Designing a nanobody against a Lactococcus isochorismatase family protein

The target is an isochorismatase family protein from Lactococcus, possibly just one domain of it. Its site consists largely of loops and includes the aromatic stretch F53, F54 and W55, the tyrosines Y13, Y23 and Y109, and the segment around K80.

Target sequence: MKSLIVIDMQEDYVGSQRNQSKYPYQVDILIDNINQKIATYAPNHVIYVTNKFFWERKQSEKKSVEGLAIVSKHIFEKRKASCFTNQLINLLQELNVNEIELVGVDGNYCVRASALAGKKSGFNILFNETCIGVSKPLKFKKTRNLLANSGIVFTS

Starting nanobody: QVQLVESGGGLVQAGGSLRLSCAASGYTESILEYGWFRQAPGKEREGVAAMRFFGGGTLYADSVKGRFTISRDKGKNTVYLQMDSLKPEDTATYYCAALVLTSDDTDTFHWGQGTQVTVSS

The predicted pose of the binder on its target:
């Protein structure tokens, strides 16, 4: 089975009040592309992950960005770069998932780390650049080569 | 490998100010997040302030909100903790920490050795 994981599409990174010099994403285009991708999946196979500071309180909630399609209750938090927490792995096993498409931000950081961890865990990983935000395009040239050499499949 | 070195600690009277510095070296381009922690004698280490590297978003412990400010100097790979209106309860060893995505794509927390802050009444 194939699932979509939406990484870190949260107000503080991609919202209208974000620090745009730090998060220079074309957010309207990115959200639009991700919403189109979400629409191609059964809702139960759409999973959302938000990022917290490593000591941030559990009761604190990270808000998904306005305009992102929320089609499932599969919403997870992470405090590390990779999204592969035990809770997420348990859901993927319940859904009999062997292939994962990753979308969200940032292609040099959390999405990259998640792609490599997922590949290491035995998943087929699809990396769609049109659905992945990159704040440092020059750094991403090296990231792309690393992902390709690791067997990550790039899609459009 | 990332190395973190704190400085700026010392003795200060209640109501005073100190500015802590944390200089980062090594693979600093892979730092995702900076943090300041503190540990008073006989207590567990607690988070004080944090900043995401790629966006500048911040988090503060309730006990220091409005008094402490985390900031960074991009050009020097240095993060600061400005501590104003200090109280005796702020007395602790202060540690700089970083969440680092290493070249083999594992992420780890790295810690400095700490700097002592003592606030006298």
């Amino acid at each position: 089975m194939k699932s979509l994981i939406v990484i870190d599409m949260q107000e503080d990174y991609v919202g209208s009040q974000r620090n745009q010099s730090k998060y220079p994403y074309q957010v309207d285009i990115l959200i639009d592309n991700i919403n189109q991708k979400i629409a191609t999946y059964a809702p139960n196979h759409v999973i959302y992950v938000t990022n917290k500071f490593f000591w941030e309180r559990k009761q604190s909630e990270k808000k998904s960005v306005e305009g992102l399609a929320i089609v499932s209750k599969h919403i997870f938090e992470k405090r590390k770069a990779s999204c592969f927490t035990n809770q997420l792995i348990n859901l993927l096993q319940e859904l009999n998932v062997n292939e994962i498409e990753l979308v969200g931000v940032d292609g040099n950081y959390c999405v990259r780390a998640s792609a490599l961890a997922g590949k290491k865990s035995g998943f087929n990983i699809l990396f769609n650049e049109t659905c992945i935000g990159v704040s440092k395009p020059l750094k991403f040239k090296k990231t792309r080569n690393l992902l390709a050499n690791s067997g990550i499949v790039f899609t459009s | 490998q990332v190395q973190l070195v704190e400085s700026g600690g010392g003795l200060v009277q209640a109501g005073g100010s100190l500015r802590l510095s944390c200089a980062a070296s090594g693979y600093t381009e892979s730092i995702l997040e900076y943090g300041w922690f503190r540990q008073a004698p006989g207590k567990e280490r607690e988070g004080v302030a944090a900043m995401r590297f790629f966006g500048g978003g911040t988090l503060y412990a309730d006990s220091v909100k409005g008094r402490f400010t985390i900031s960074r100097d991009k050009g020097k790979n240095t993060v600061y903790l400005q501590m104003d209106s200090l109280k005796p309860e702020d007395t602790a060893t202060y540690y700089c920490a970083a969440l680092v995505l290493t070249s083999d794509d594992t992420d780890t927390f790295h810690w400095g050795q700490g700097t002592q802050v003592t606030v006298s009444s």

All structures and binding effects here come from computer models, and none has been measured. Numbering runs sequentially along each chain, without an antibody scheme. Changes always refer to the binder, and each design is built from and compared with the best design so far.

1. Is R52Q/F53V/T102L worse at binding the target than the starting design? Prediction: yes, it is worse. In CDR2, binder R52 hydrogen-bonds to target Y13 and lies against target F53, while binder F53 and T102 have no stable partners. The variant cannot be placed reliably, so its contacts offer no explanation.

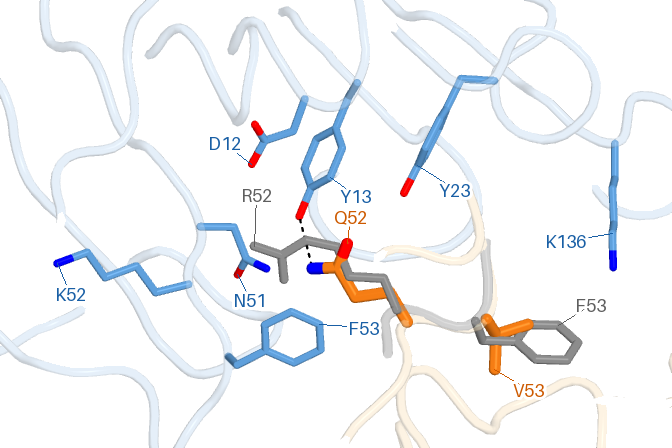
R52Q and F53V near target Y13, F53 and K136, with old side chains gray, new ones orange and target residues blue. Only one of the repeated predictions is pictured each time, with dashes for its possible hydrogen bonds; only those that persist from model to model count as bonds in the text.

2. Does L99Q/D105F/D107W in CDR3 show enhanced affinity? Prediction: no, it is greatly diminished. Binder L99 grazes target R79 and K80, D105 rests against target L116, and D107 hydrogen-bonds to the backbone of target A81. Large aromatic rings may fit poorly in place of these aspartates, but the variant's position is too uncertain to tell.

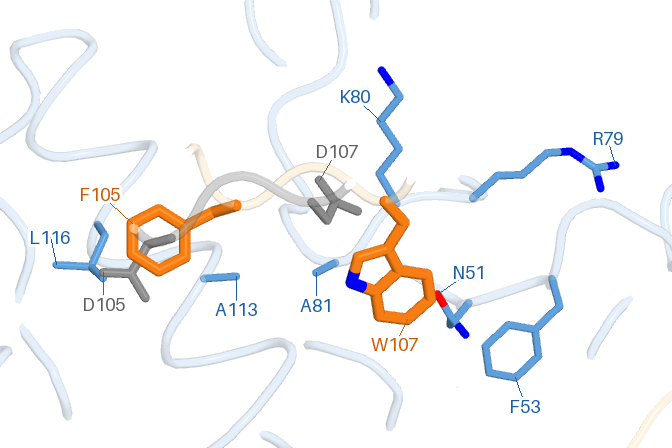
D107W and D105F with target K80, A81, A113 and L116.

3. With E29M/L59F/S103N, would the binder hold the target more firmly? Prediction: no, less firmly. Binder L59 in CDR2 nestles against target F53, W55 and E56, whereas E29 only brushes target K139 and S103 has no regular partner. A rigid ring might disturb the leucine's fit, although no dependable model of the complex emerges.

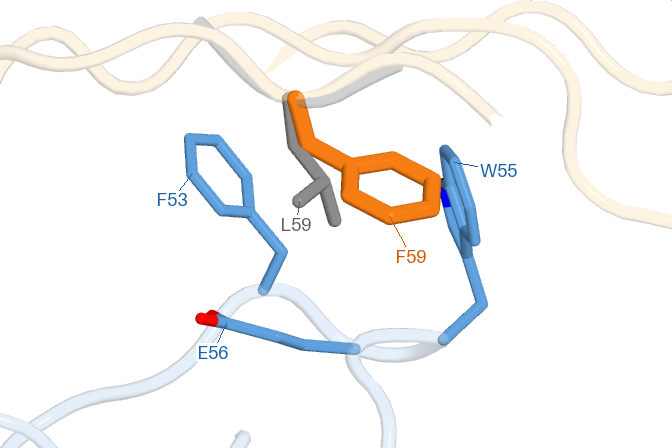
L59F beside target F53, W55 and E56, with the variant laid onto the earlier pose.

4. Would L32I/E33T/F54Y be a step backward? Prediction: yes, binding worsens sharply. Binder L32 touches target A81 and Y109, E33 hydrogen-bonds to the backbone of target F54, and binder F54 meets target Y23. The shorter threonine may miss glutamate's hydrogen bond, but the new pose is unreliable and all three changes remain suspects.

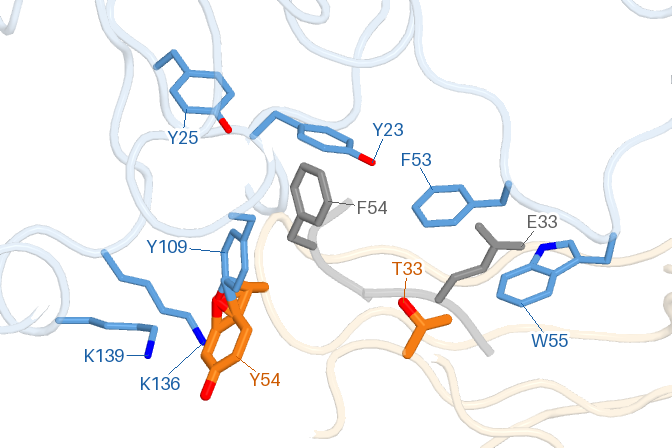
F54Y and E33T among target Y23, F53, W55 and Y109.

5. Is F53R/S103A worse at binding? Prediction: no, it is far better, and both changes are carried forward. Neither binder position had a lasting contact. Now A103 grazes target R112, and R53 sits near the like charge of target K136, which hardly explains the gain. The benefit may be indirect, since the backbone of binder E29 gains a hydrogen bond to target Y109, and binder L101 reaches target A81.

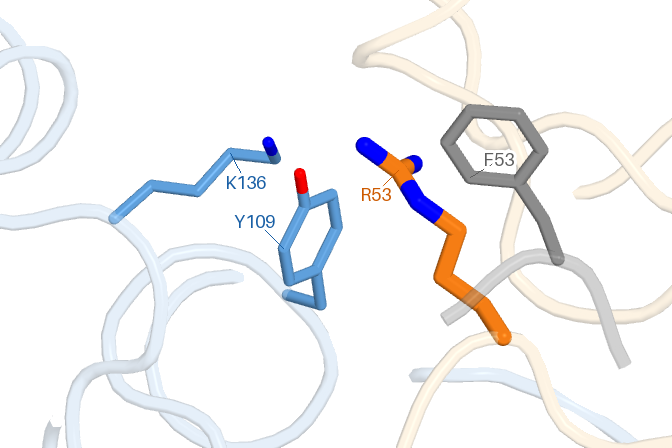
F53R near target Y109 and K136.

6. Does L32F/G57R/D104T show enhanced affinity? Prediction: yes, enhanced, and it becomes the best design so far. The pose shifts, and F32 in CDR1 trades leucine's contact with target Y109 for K80, A81 and C110. Binder G57 offered only a backbone hydrogen bond to target D12. Arginine forms a salt bridge there, which binder R52 gives up, and lies along target Y13, Y23 and F53, whose rings suit its long chain and flat charged tip. The backbone at 104, previously unengaged, hydrogen-bonds to target K80. Any of the three changes may contribute.

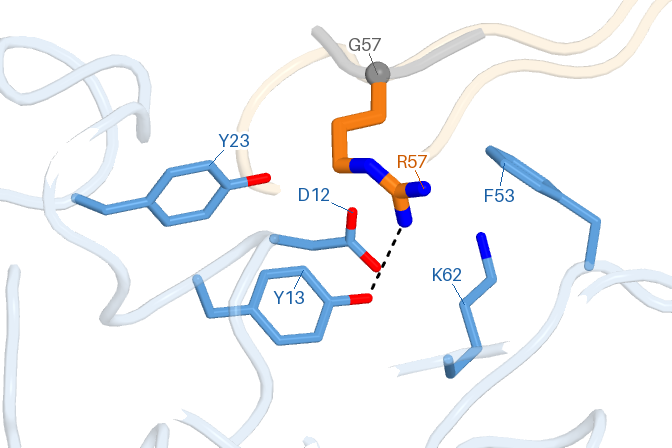
G57R with target D12, Y13, Y23 and F53, the old binder laid onto the new pose.

7. With T104D/D105T, would the binder hold on more firmly? Prediction: no, less firmly. Both CDR3 positions lose their backbone hydrogen bonds to target K80. The restored D104 touches target K120 instead, while T105 also gives up aspartate's contacts with target T85 and N86. Side chains here probably help position the loop's backbone.

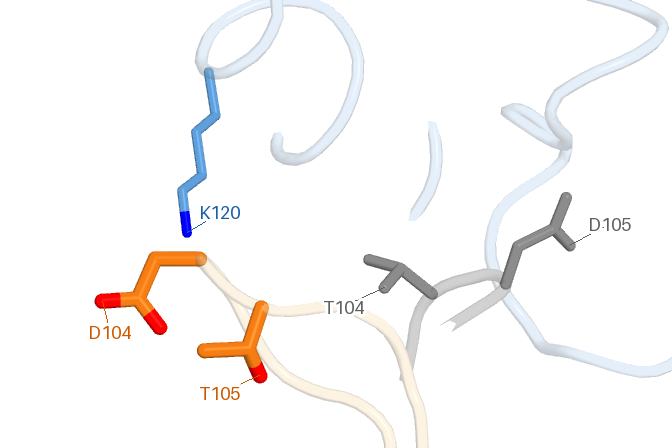
D105T and T104D with target K120, the old binder laid onto the new pose.

8. Would S30L/R52Q be a step backward? Prediction: no, a step forward, and both changes stay. L30 in CDR1 lightly touches target R112, where serine had no steady partner. Q52 loses arginine's hydrogen bonds to target N51 and K52 but keeps the one to Y13 and the contact with target F53. Binder F54 gains contacts with target Y13, Y23 and Y25. A smaller, neutral residue at 52 may sit more comfortably near binder R57, which was absent when R52Q appeared in design 1, though L30 could share the credit.

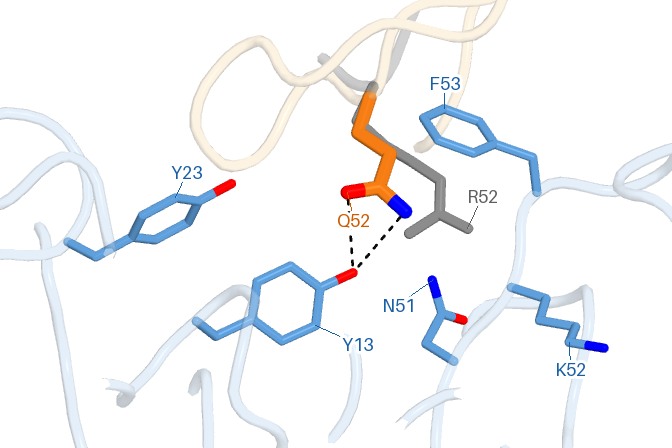
R52Q with target Y13, N51, K52 and F53.

9. Is R53G/L99F/L101F worse at binding? Prediction: yes, it is worse. Glycine removes a positive charge near target K139, F99 keeps leucine's contact with target K80, and F101 exchanges target A113 for A81 and R112 while still touching Y109. However, the backbone at binder 104, 105 and 107 lets go of target K80, suggesting that the bulkier rings may displace CDR3.

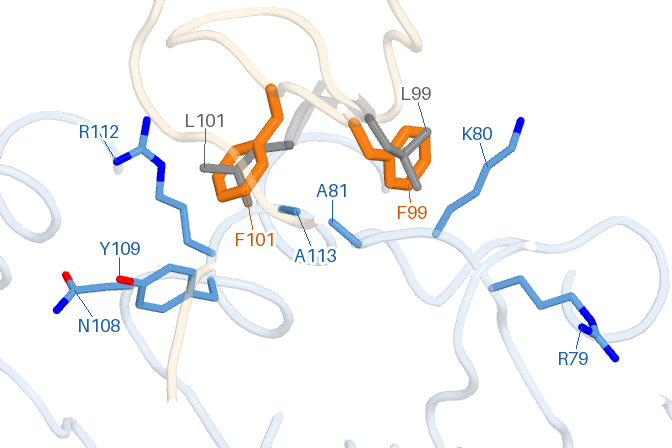
L101F and L99F among target K80, A81, Y109 and R112.

10. Does R53H/L99P/A103S show enhanced affinity? Prediction: no, it falls steeply. H53 just reaches target Y109, and S103 loses alanine's faint contact with target K80. P99 meets target F54 instead of K80, while binder F32 also leaves K80 and binder F54 slips off target Y13 and Y25. Proline restricts the backbone and may reshape CDR3, though it is not tested alone.

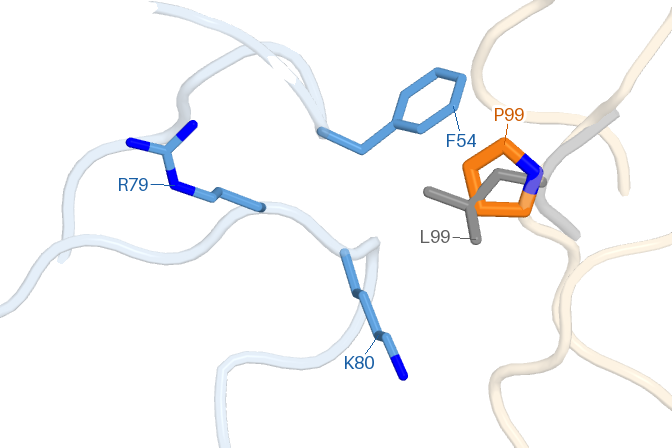
L99P with target F54, R79 and K80.

11. With F32M/F54V, would the binder hold on more firmly? Prediction: no, much less firmly. Binder F54 spans target Y13, Y23, Y25, D106 and Y109, of which valine retains only Y23 and Y109. M32 gains target Y109 but leaves K80, and the CDR3 backbone bonds to that lysine disappear. Broad rings seem to fill these spaces better than the smaller replacements.

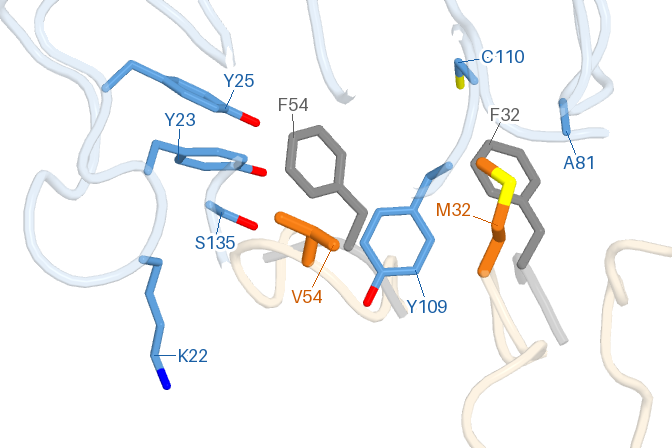
F54V and F32M with target Y23, Y25, A81, Y109 and C110.

12. Would V100E/T102L be a step backward? Prediction: no, more like standing still, and neither change is kept. Binder position 100 stays out of contact with either side chain. L102 finds a hydrophobic resting place on target A113 and L116 that threonine lacked, but binder F32 loses target K80, perhaps cancelling the benefit.

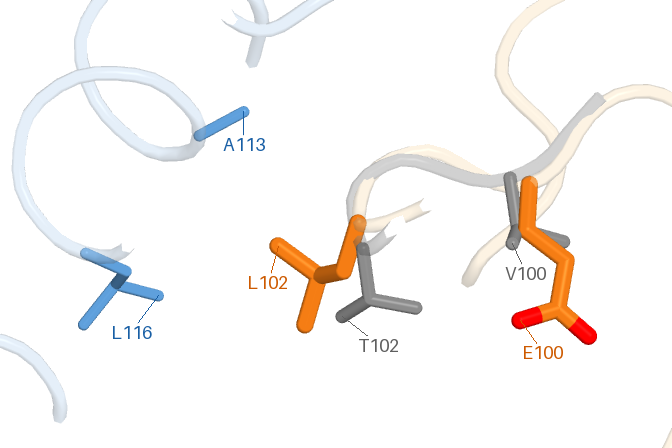
T102L and V100E with target A113 and L116.

13. Is R53V/V100E worse at binding? Prediction: no, it is about equivalent, and the best design so far stands. V53 skims target Y109 and removes the like charge near target K139, while E100 again finds no partner. Arginine at binder 53 therefore appears dispensable at this stage, despite arriving with a large predicted gain.

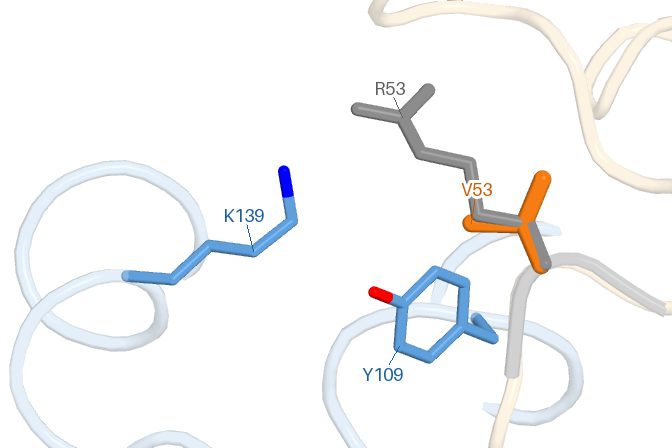
R53V near target Y109 and K139.

14. Does L59K/D107Y show enhanced affinity? Prediction: no, it is strongly diminished. Lysine brings a charge to the spot where binder L59 lies against target F53 and W55, and tyrosine adds bulk where the backbone of binder D107 bonds to target K80. Either could be disruptive, but the variant yields no trustworthy pose.

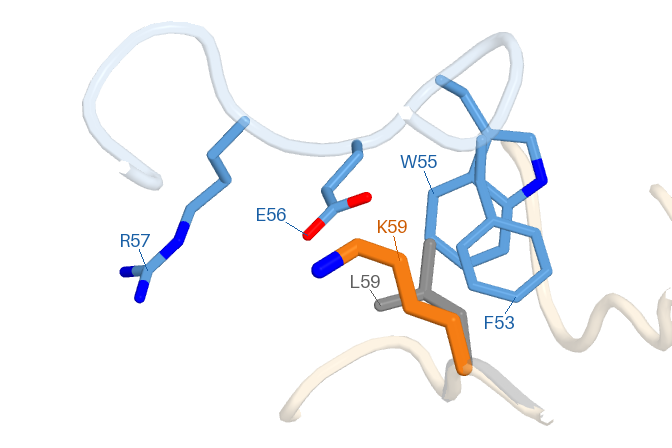
L59K beside target F53, W55, E56 and R57, with the variant laid onto the earlier pose.

15. With F54G/L101F, would the binder hold on more firmly? Prediction: no, far less firmly. Glycine vacates the target's tyrosine cluster, making only a backbone hydrogen bond to target K22. F101 swaps target A113 for A81, and binder L99, T104 and D107 lose target K80. A new salt bridge between binder E29 and target K139 apparently cannot compensate.

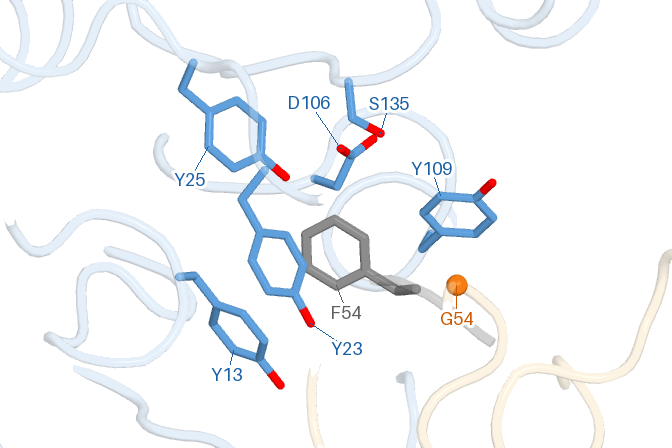
F54G among target Y13, Y23, Y25 and Y109.

The best overall is design 8, which carries S30L/L32F/R52Q/F53R/G57R/S103A/D104T and is predicted to bind far better than the start, with a confidently modelled interface.

Final nanobody: QVQLVESGGGLVQAGGSLRLSCAASGYTELIFEYGWFRQAPGKEREGVAAMQRFGGRTLYADSVKGRFTISRDKGKNTVYLQMDSLKPEDTATYYCAALVLTATDTDTFHWGQGTQVTVSS

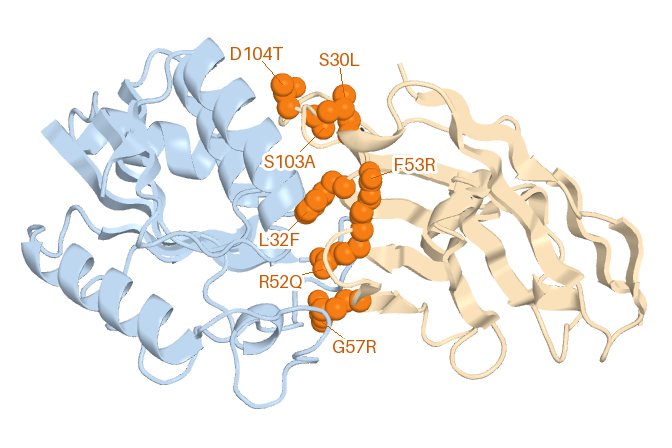
The final complex, with the target pale blue, the binder pale orange and side chains that differ from the start as orange spheres.

What does this target want from a binder? Most changes came in groups, so single-position preferences are inferences. At the target's tyrosine cluster, the predictions favor phenylalanine at binder 54, arginine at 57 reaching target D12, and glutamine at 52 bonding to target Y13. Against target F53, F54 and W55, they favor keeping the binder's hydrogen-bonding E33 and nonpolar F37, A50, L59, A61 and F109. Around target K80, they favor phenylalanine at binder 32, leucines at 99 and 101, and T104, D105 and D107, whose backbones bond to that lysine.

Binder positions 53, 100 and 102 look more tolerant, but an added contact there need not improve predicted binding. The models argue against shrinking binder F54, replacing L59 with a ring or a charge, putting proline at 99, or crowding CDR3 with aromatic rings at 99, 101, 105 or 107.